# Reading an antibody interface on a cupin barrel

Our binder, an antibody Fv, covers a patch of strands and loops on a Cupin 2 conserved barrel domain-containing protein from Fibrobacter sp. Everything we see is computed: the structures are predictions, and each verdict on binding comes from assessing their interfaces.

The target: MVVQPHREFQMIGGTKRTQVAVMVIFPGEFCSSEDIEDLRSDQWFYIISGSGMAKVEHSDIKISKGSMLLVEAGERYQIISTVEQLSILNFFVPQ

The starting design: VH: EVQLVQSGPELKKPGASVKVSCKASGYTFTKYIMNWVRQAPGQGLEWMGWILTGTGDATYADDFKGRFVFSLDTSVSTAYLQISSLKAEDTAVYYCERLSEYGNWGQGTLVTVSS VL: DIQVTQSPSSLSASVGDRVTITCITSTDIGNDLNWYQQKPGKVPKLLISGASKLQPGVPSRFSGSGSGTDFTLTISSLQPEDVATYYCLQHYNFIFTFGQGTKVEIK

Folding the sequences together gives this model.
Amino acid sequence: MVVQPHREFQMIGGTKRTQVAVMVIFPGEFCSSEDIEDLRSDQWFYIISGSGMAKVEHSDIKISKGSMLLVEAGERYQIISTVEQLSILNFFVPQ
Amino acid sequence: EVQLVQSGPELKKPGASVKVSCKASGYTFTKYIMNWVRQAPGQGLEWMGWILTGTGDATYADDFKGRFVFSLDTSVSTAYLQISSLKAEDTAVYYCERLSEYGNWGQGTLVTVSS
Amino acid sequence: DIQVTQSPSSLSASVGDRVTITCITSTDIGNDLNWYQQKPGKVPKLLISGASKLQPGVPSRFSGSGSGTDFTLTISSLQPEDVATYYCLQHYNFIFTFGQGTKVEIK
Repeated sequence: MVVQPHREFQMIGGTKRTQVAVMVIFPGEFCSSEDIEDLRSDQWFYIISGSGMAKVEHSDIKISKGSMLLVEAGERYQIISTVEQLSILNFFVPQ
Repeated sequence: EVQLVQSGPELKKPGASVKVSCKASGYTFTKYIMNWVRQAPGQGLEWMGWILTGTGDATYADDFKGRFVFSLDTSVSTAYLQISSLKAEDTAVYYCERLSEYGNWGQGTLVTVSS
Repeated sequence: DIQVTQSPSSLSASVGDRVTITCITSTDIGNDLNWYQQKPGKVPKLLISGASKLQPGVPSRFSGSGSGTDFTLTISSLQPEDVATYYCLQHYNFIFTFGQGTKVEIK
């Protein structure tokens, strides 16, 4: 089995009440709520490194290192990397 | 390898419409932003806007809101630029560009609008 | 929209000269600025991303510097094949902006 250094989503820990994962979005890529299993709970995204943009429902948001993004349950979102890889810590309640 | 192959040159009269195609290969089409860039003869580059190829959500620069429409056919990995009510000032080379760390450009499509 | 002012609009220099092109943005954009080269009759080519990251295959005489609002592209020793128009692009937000371009010629 070969470990992929550019994997997009990796669970790193949690409990039945809280999960934490790392997401990586490579330059020029974006991810969408349609590409990820829709969770019936709020999600926090903390930008570990990189810069990019997020679209959350009706809001366009610049994101960069240190940014904190809340996506409420059921909201549609897209997280977009332009030229710099985004590394993101994702917190959510497992279903 | 990433390739963006655009449709051939167009000669149009004022008032007509044109649709420029940009066929992508060598990557997952629906995971990357597609930019559109205009260059009028002897002029600089103008960013027209971008489209998220996975959703069809488009953003247009102010000067390109209205007569310019980005669209997609994801079944053939192709992005389109449609220009309606063509004017002489629309004469330009139109580029598609996959926004990435490396920047992948189509070869450009010359659209000429003259009476 | 973020305004980008690129200068000079054109320049002539001798082979071997150091050439400097600047872009100034109306607001702090961090390092979200690219530099492109367009040789006559060719499609644009990305030279530098993220203000200073030189692209593979680009000669080391090209360098980019700056952050925030002031950015510089430097050609340390101009060569005949560097005759081109150079553009910066700010990509900080959802609306991108090219600089006006700098035409570089050999005397």

Binder residues carry HC or LC, for heavy or light chain, and are numbered sequentially along each chain; unprefixed residues are the target's. At the outset, the heavy chain covers P27 to F30, Q78 and I80, while the light chain reaches M53, K62 and V83. We compare each mutant with the reference, the best design so far.

## 1. HC Y32H and LC F94L

Predicted affinity decreases, and no reliable pose emerges. In the reference, HC Y32 lies against G28 and hydrogen-bonds to E29, while LC F94 spans M53, K55, D60 and I61. Smaller side chains may cover these surfaces less well. We keep the start.

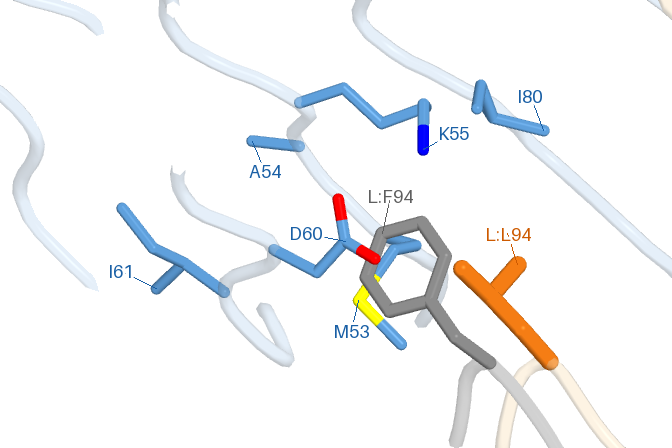
LC F94L near M53, K55, D60 and I61, with the old side chain gray, the new one orange and target residues blue. Throughout, dashed lines are the polar contacts of just the one model drawn; the description keeps to bonds found in a majority of the models.

## 2. HC K31R and HC L52D

Here predicted affinity falls sharply, leaving the pose uncertain. Arginine could in principle preserve the salt bridge from HC K31 to E8. Aspartate, however, puts a charge where HC L52 meets F30, Q78 and I80, a plausible but unproven cost.

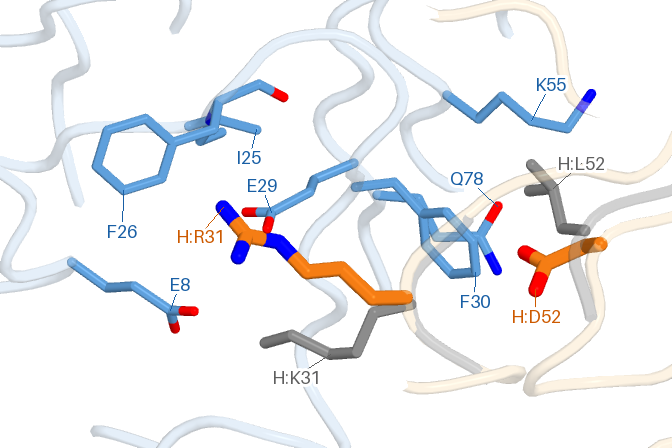
HC K31R and HC L52D, laid onto the earlier design's pose, near E8, F30 and Q78.

## 3. HC Y32R, HC S100R and LC F96K

This mutant lowers predicted affinity. Both arginines form salt bridges with E29, but LC K96 gives up the phenylalanine's contact with M53. HC E101 also leaves P27, and LC H91 loses its hydrogen bond to T82. The new charge pairs apparently fail to repay those losses.

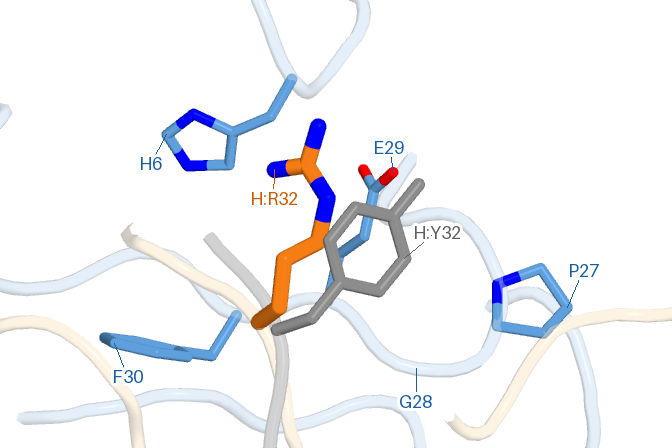
HC Y32R beside G28, E29 and F30.

## 4. HC T53G and LC D32W

We see a large decrease in predicted affinity, with no trustworthy pose. HC T53 only grazes F30, but LC D32 hydrogen-bonds to S51 and pairs with K62. Bulky, neutral tryptophan cannot make that salt bridge, which may explain the drop.

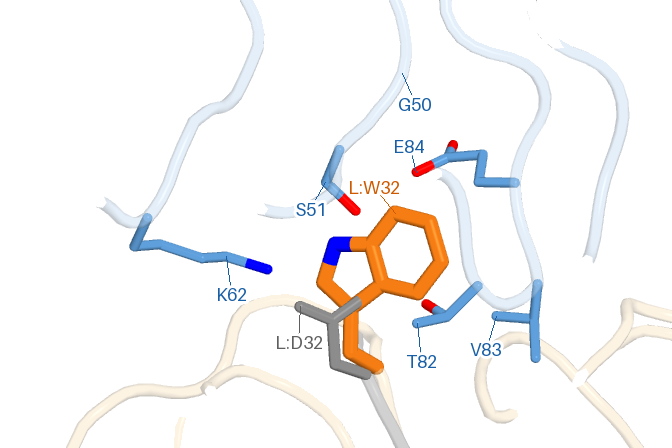
LC D32W, laid onto the earlier design's pose, near S51, K62 and E84.

## 5. HC W50F and HC L52F

Predicted affinity holds about level. HC F50 loses the tryptophan's faint contacts with K55 and I80, while HC F52 keeps F30 and Q78 but releases I80. A ring seems tolerable here, without advantage, so the start remains our reference.

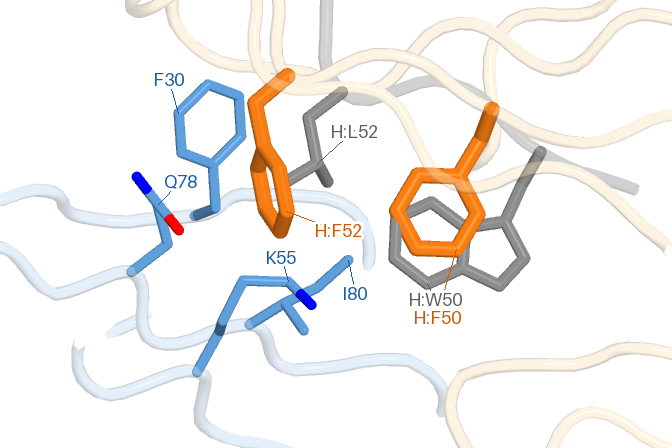
HC W50F and HC L52F near F30, K55, Q78 and I80.

## 6. HC T30Y, HC L52I and HC L99Y

Together these cut predicted affinity steeply, and the binder has no dependable placement. HC T30 brushes F30 and HC L99 rests against T82, so tyrosines might crowd either site. Isoleucine also reshapes the side chain facing F30, Q78 and I80. We cannot separate the effects.

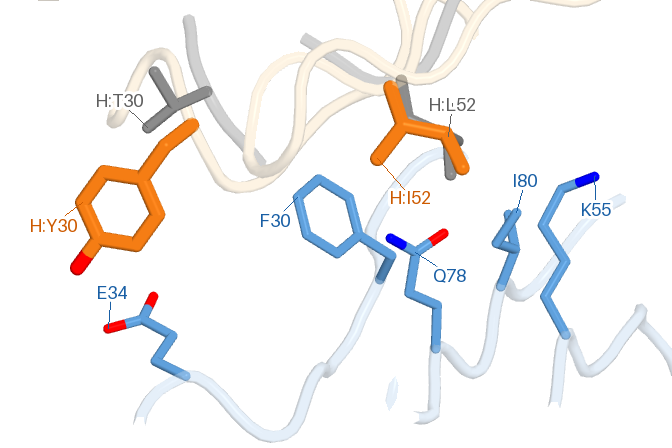
HC T30Y and HC L52I near F30, Q78 and I80.

## 7. HC Y32F, HC Y102E and LC H91Y

Little happens to predicted affinity. HC F32 stays against G28 and E29 without the hydrogen bond, suggesting that the ring matters more than its hydroxyl. LC Y91 keeps V83 but drops the bond to T82, and HC position 102 makes no lasting contact either way. Nothing carries forward.

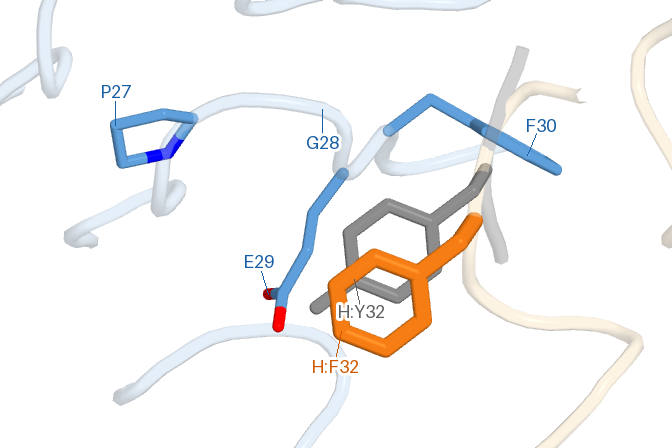
HC Y32F beside G28 and E29.

## 8. HC S100G and LC F94L

The decrease in predicted affinity is large, and the pose is unresolved. HC S100 only skims P27, G28, T82 and V83. Suspicion falls more on LC F94L, which again removes the broad ring over M53 and its neighbours.

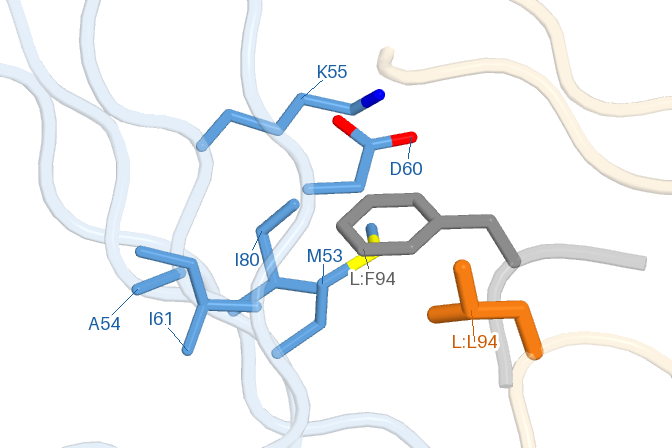
LC F94L near M53, K55, D60 and I61.

## 9. HC K31S, HC I33V and LC D32E

Predicted affinity increases. HC S31 trades the E8 salt bridge for a hydrogen bond to R7, and HC V33 lets go of I80; their backbone bonds to F30 and G28 survive. LC E32 keeps S51 and K62 while shedding the close approach to E84, perhaps easing repulsion.

Nearby, HC V2 and HC Y27 meet Q4, and HC Y32 shifts its hydrogen bond from E29 to the P5 backbone, though LC H91 loses its bond to T82. All three changes enter the reference and share the credit.

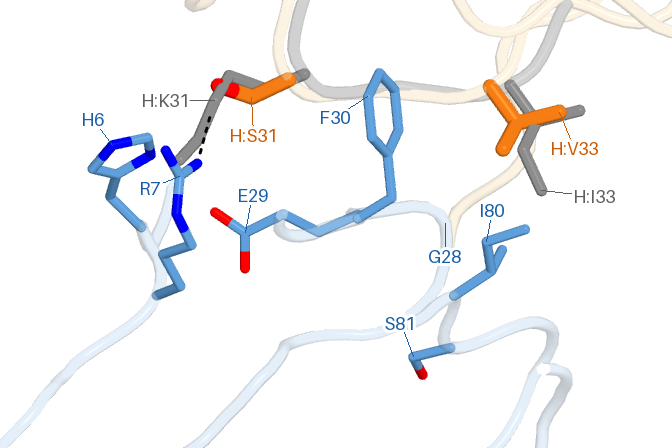
HC K31S and HC I33V near R7, G28, F30 and I80.

## 10. HC S31K, LC E32D and LC F94L

Predicted affinity drops heavily, with no convincing pose. Two changes restore starting residues at the sites facing R7 and K62, and the third again removes the ring from M53, K55 and D60. Any of them could contribute, so our reference stands.

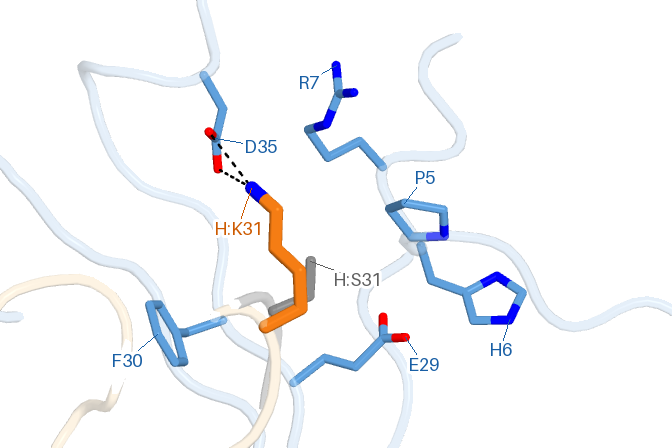
HC S31K near R7, E29 and F30.

## 11. HC T30S, LC Y92D and LC F94P

These changes bring a steep decrease in predicted affinity and leave the docking in doubt. HC T30 is marginal, but LC Y92 lies along K62 and bonds to it through the backbone. Losing two aromatics, while constraining the loop with proline, plausibly undermines this edge.

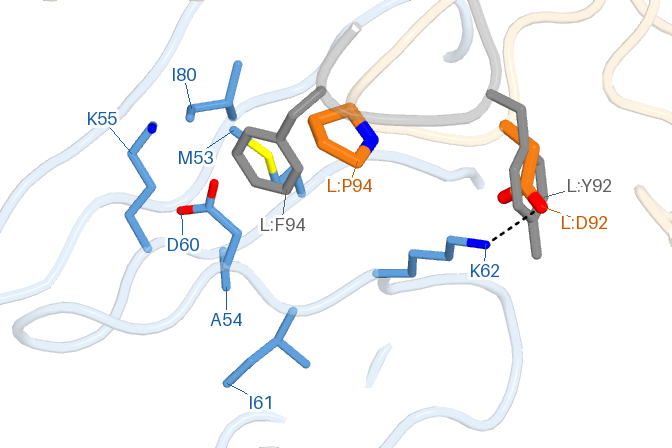
LC Y92D and LC F94P near M53, D60 and K62.

## 12. HC S100G and LC H91Y

With this pair, predicted affinity rises. HC G100 only brushes P27, G28 and T82, LC Y91 meets V83 as histidine did, and LC N31 loses a hydrogen bond to E84. The contacts don't explain the gain. We keep both changes, and mutant 8's decrease now points more firmly to LC F94L.

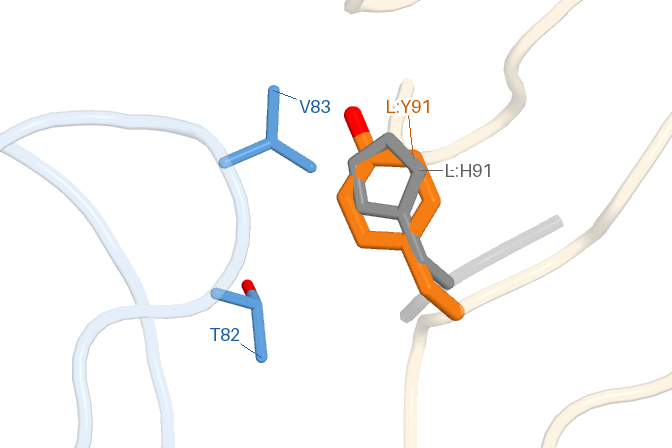
LC H91Y beside T82 and V83.

## 13. HC T55I and HC G100N

The result is a decrease in predicted affinity. HC I55 keeps E34 and adds Q78, while HC N100 makes the same glancing contacts as glycine. The contacts offer no clear cause, and we discard the pair.

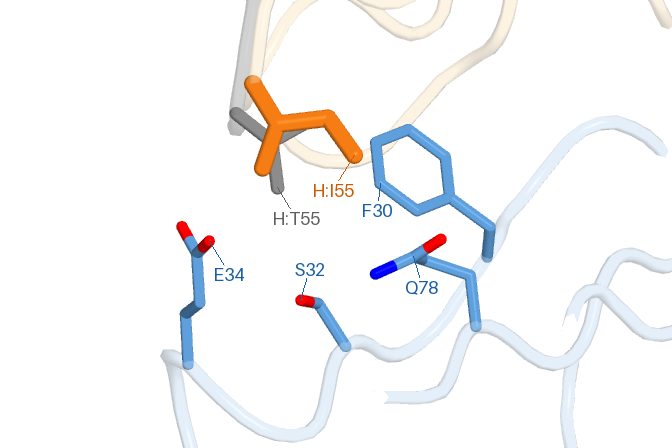
HC T55I near E34 and Q78.

## 14. HC L52N and HC R98G

Predicted affinity is essentially unchanged. HC N52 replaces leucine's packing against F30, Q78 and I80 with a hydrogen bond to Q78, so a neutral polar residue seems acceptable. HC G98 loses the bond to Q4, perhaps offset by new contacts between HC E101 and V83. The reference stays.

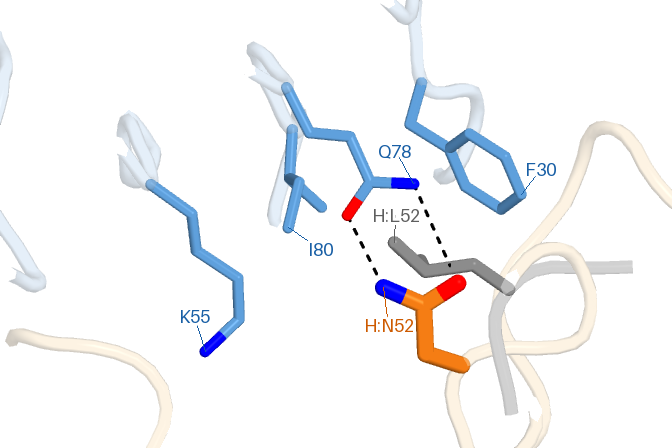
HC L52N near F30, Q78 and I80.

## 15. HC G54L and HC E101I

This combination increases predicted affinity. HC L54 settles against F30, which glycine scarcely reached, and HC I101 gives P27 a nonpolar partner in place of a charged one. HC Y102 now lies against P27 and bonds to its backbone, while HC W50 gains T82. Better hydrophobic coverage is a likely explanation, and both changes join the reference.

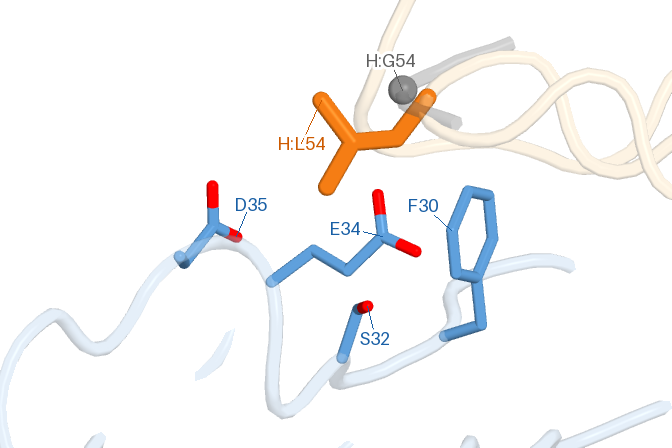
HC G54L near F30 and E34.

## 16. HC T53A, LC Y91D and LC F94S

Down goes predicted affinity. HC A53 grazes F30 as before. LC D91 exchanges V83 packing for a hydrogen bond to T82, and LC S94 bonds to D60 while still touching M53. These polar contacts seem poor substitutes for two rings.

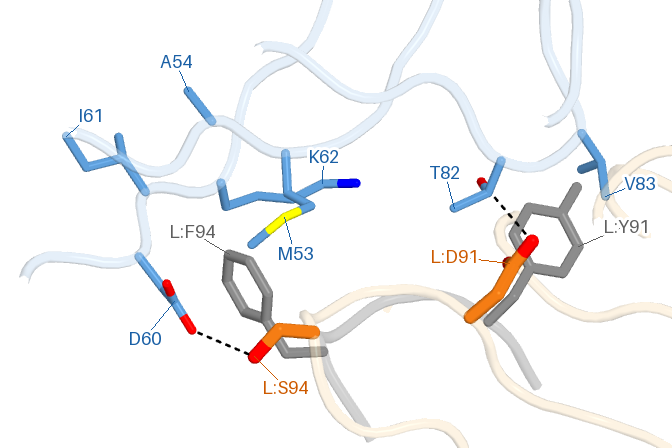
LC Y91D and LC F94S near M53, D60, T82 and V83.

## 17. HC T59P and HC Y102W

Predicted affinity hardly moves. HC P59 gives up a faint contact with K55. HC W102 reproduces tyrosine's packing against P5 and P27 and its bond to the P27 backbone, suggesting that either ring serves. We retain the reference.

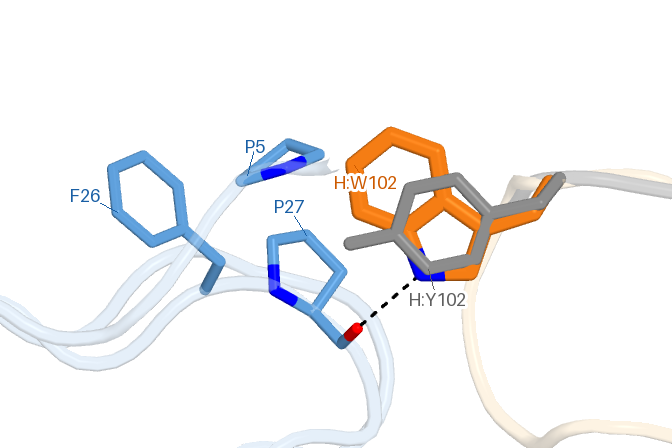
HC Y102W beside P5 and P27.

## 18. HC Y27N and HC L54I

A large decrease in predicted affinity follows. HC N27 and HC V2 lose Q4, and HC Y32 loses P5 and G28. HC I54 leaves F30 and merely skims D35. Both sites appear to loosen, despite a new salt bridge from HC R98 to E29.

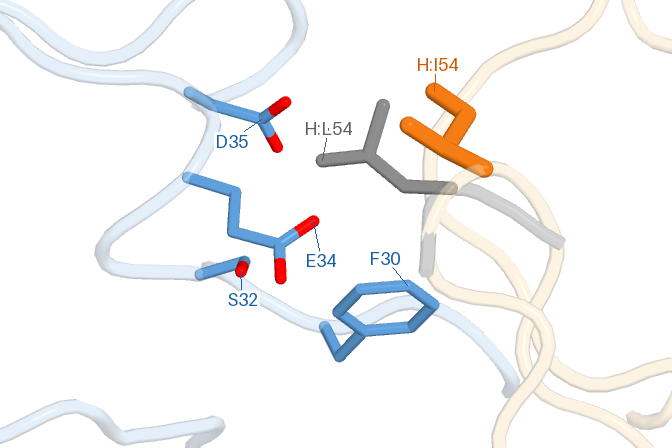
HC L54I near F30 and D35.

## What the predictions favor

Mutant 15 is our best design, with a confidently modelled interface and much higher predicted affinity than the start. It carries K31S, I33V, G54L, S100G and E101I on HC, and D32E and H91Y on LC.

The final design: VH: EVQLVQSGPELKKPGASVKVSCKASGYTFTSYVMNWVRQAPGQGLEWMGWILTLTGDATYADDFKGRFVFSLDTSVSTAYLQISSLKAEDTAVYYCERLGIYGNWGQGTLVTVSS VL: DIQVTQSPSSLSASVGDRVTITCITSTDIGNELNWYQQKPGKVPKLLISGASKLQPGVPSRFSGSGSGTDFTLTISSLQPEDVATYYCLQYYNFIFTFGQGTKVEIK

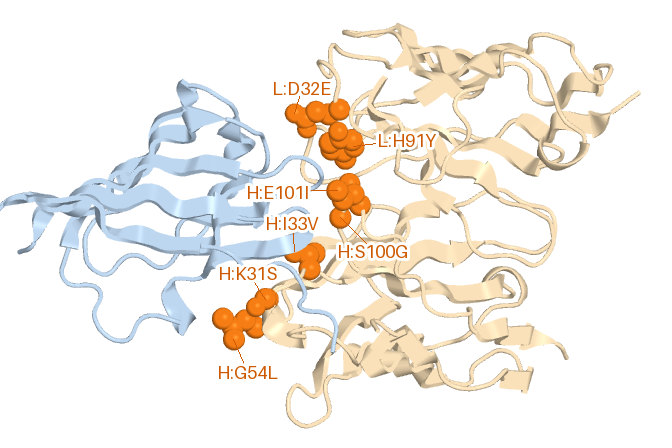
The final complex, with the target pale blue, the binder pale orange and side chains that differ from the start as orange spheres.

Because changes came in groups, these preferences are inferences. On HC, the predictions favor small residues at positions 31 and 33, whose backbones bond to F30 and G28, and glycine at 100. They favor nonpolar cover from HC L54 over F30 and HC I101 over P27, with aromatics at HC 27, 32 and 102 along Q4, P5, P27 and G28. HC 52, facing F30 and Q78, is more permissive, accommodating leucine, phenylalanine or asparagine.

On LC, they favor glutamate at 32 for S51 and K62, tyrosines at 91 and 92 for V83 and K62, and phenylalanine at 94 over M53 and D60. Every mutant replacing LC F94 has lower predicted affinity. Avoid losing that ring, placing bulk at LC 32, putting aspartate or isoleucine at HC 52, or trading packed aromatics for extra salt bridges and hydrogen bonds.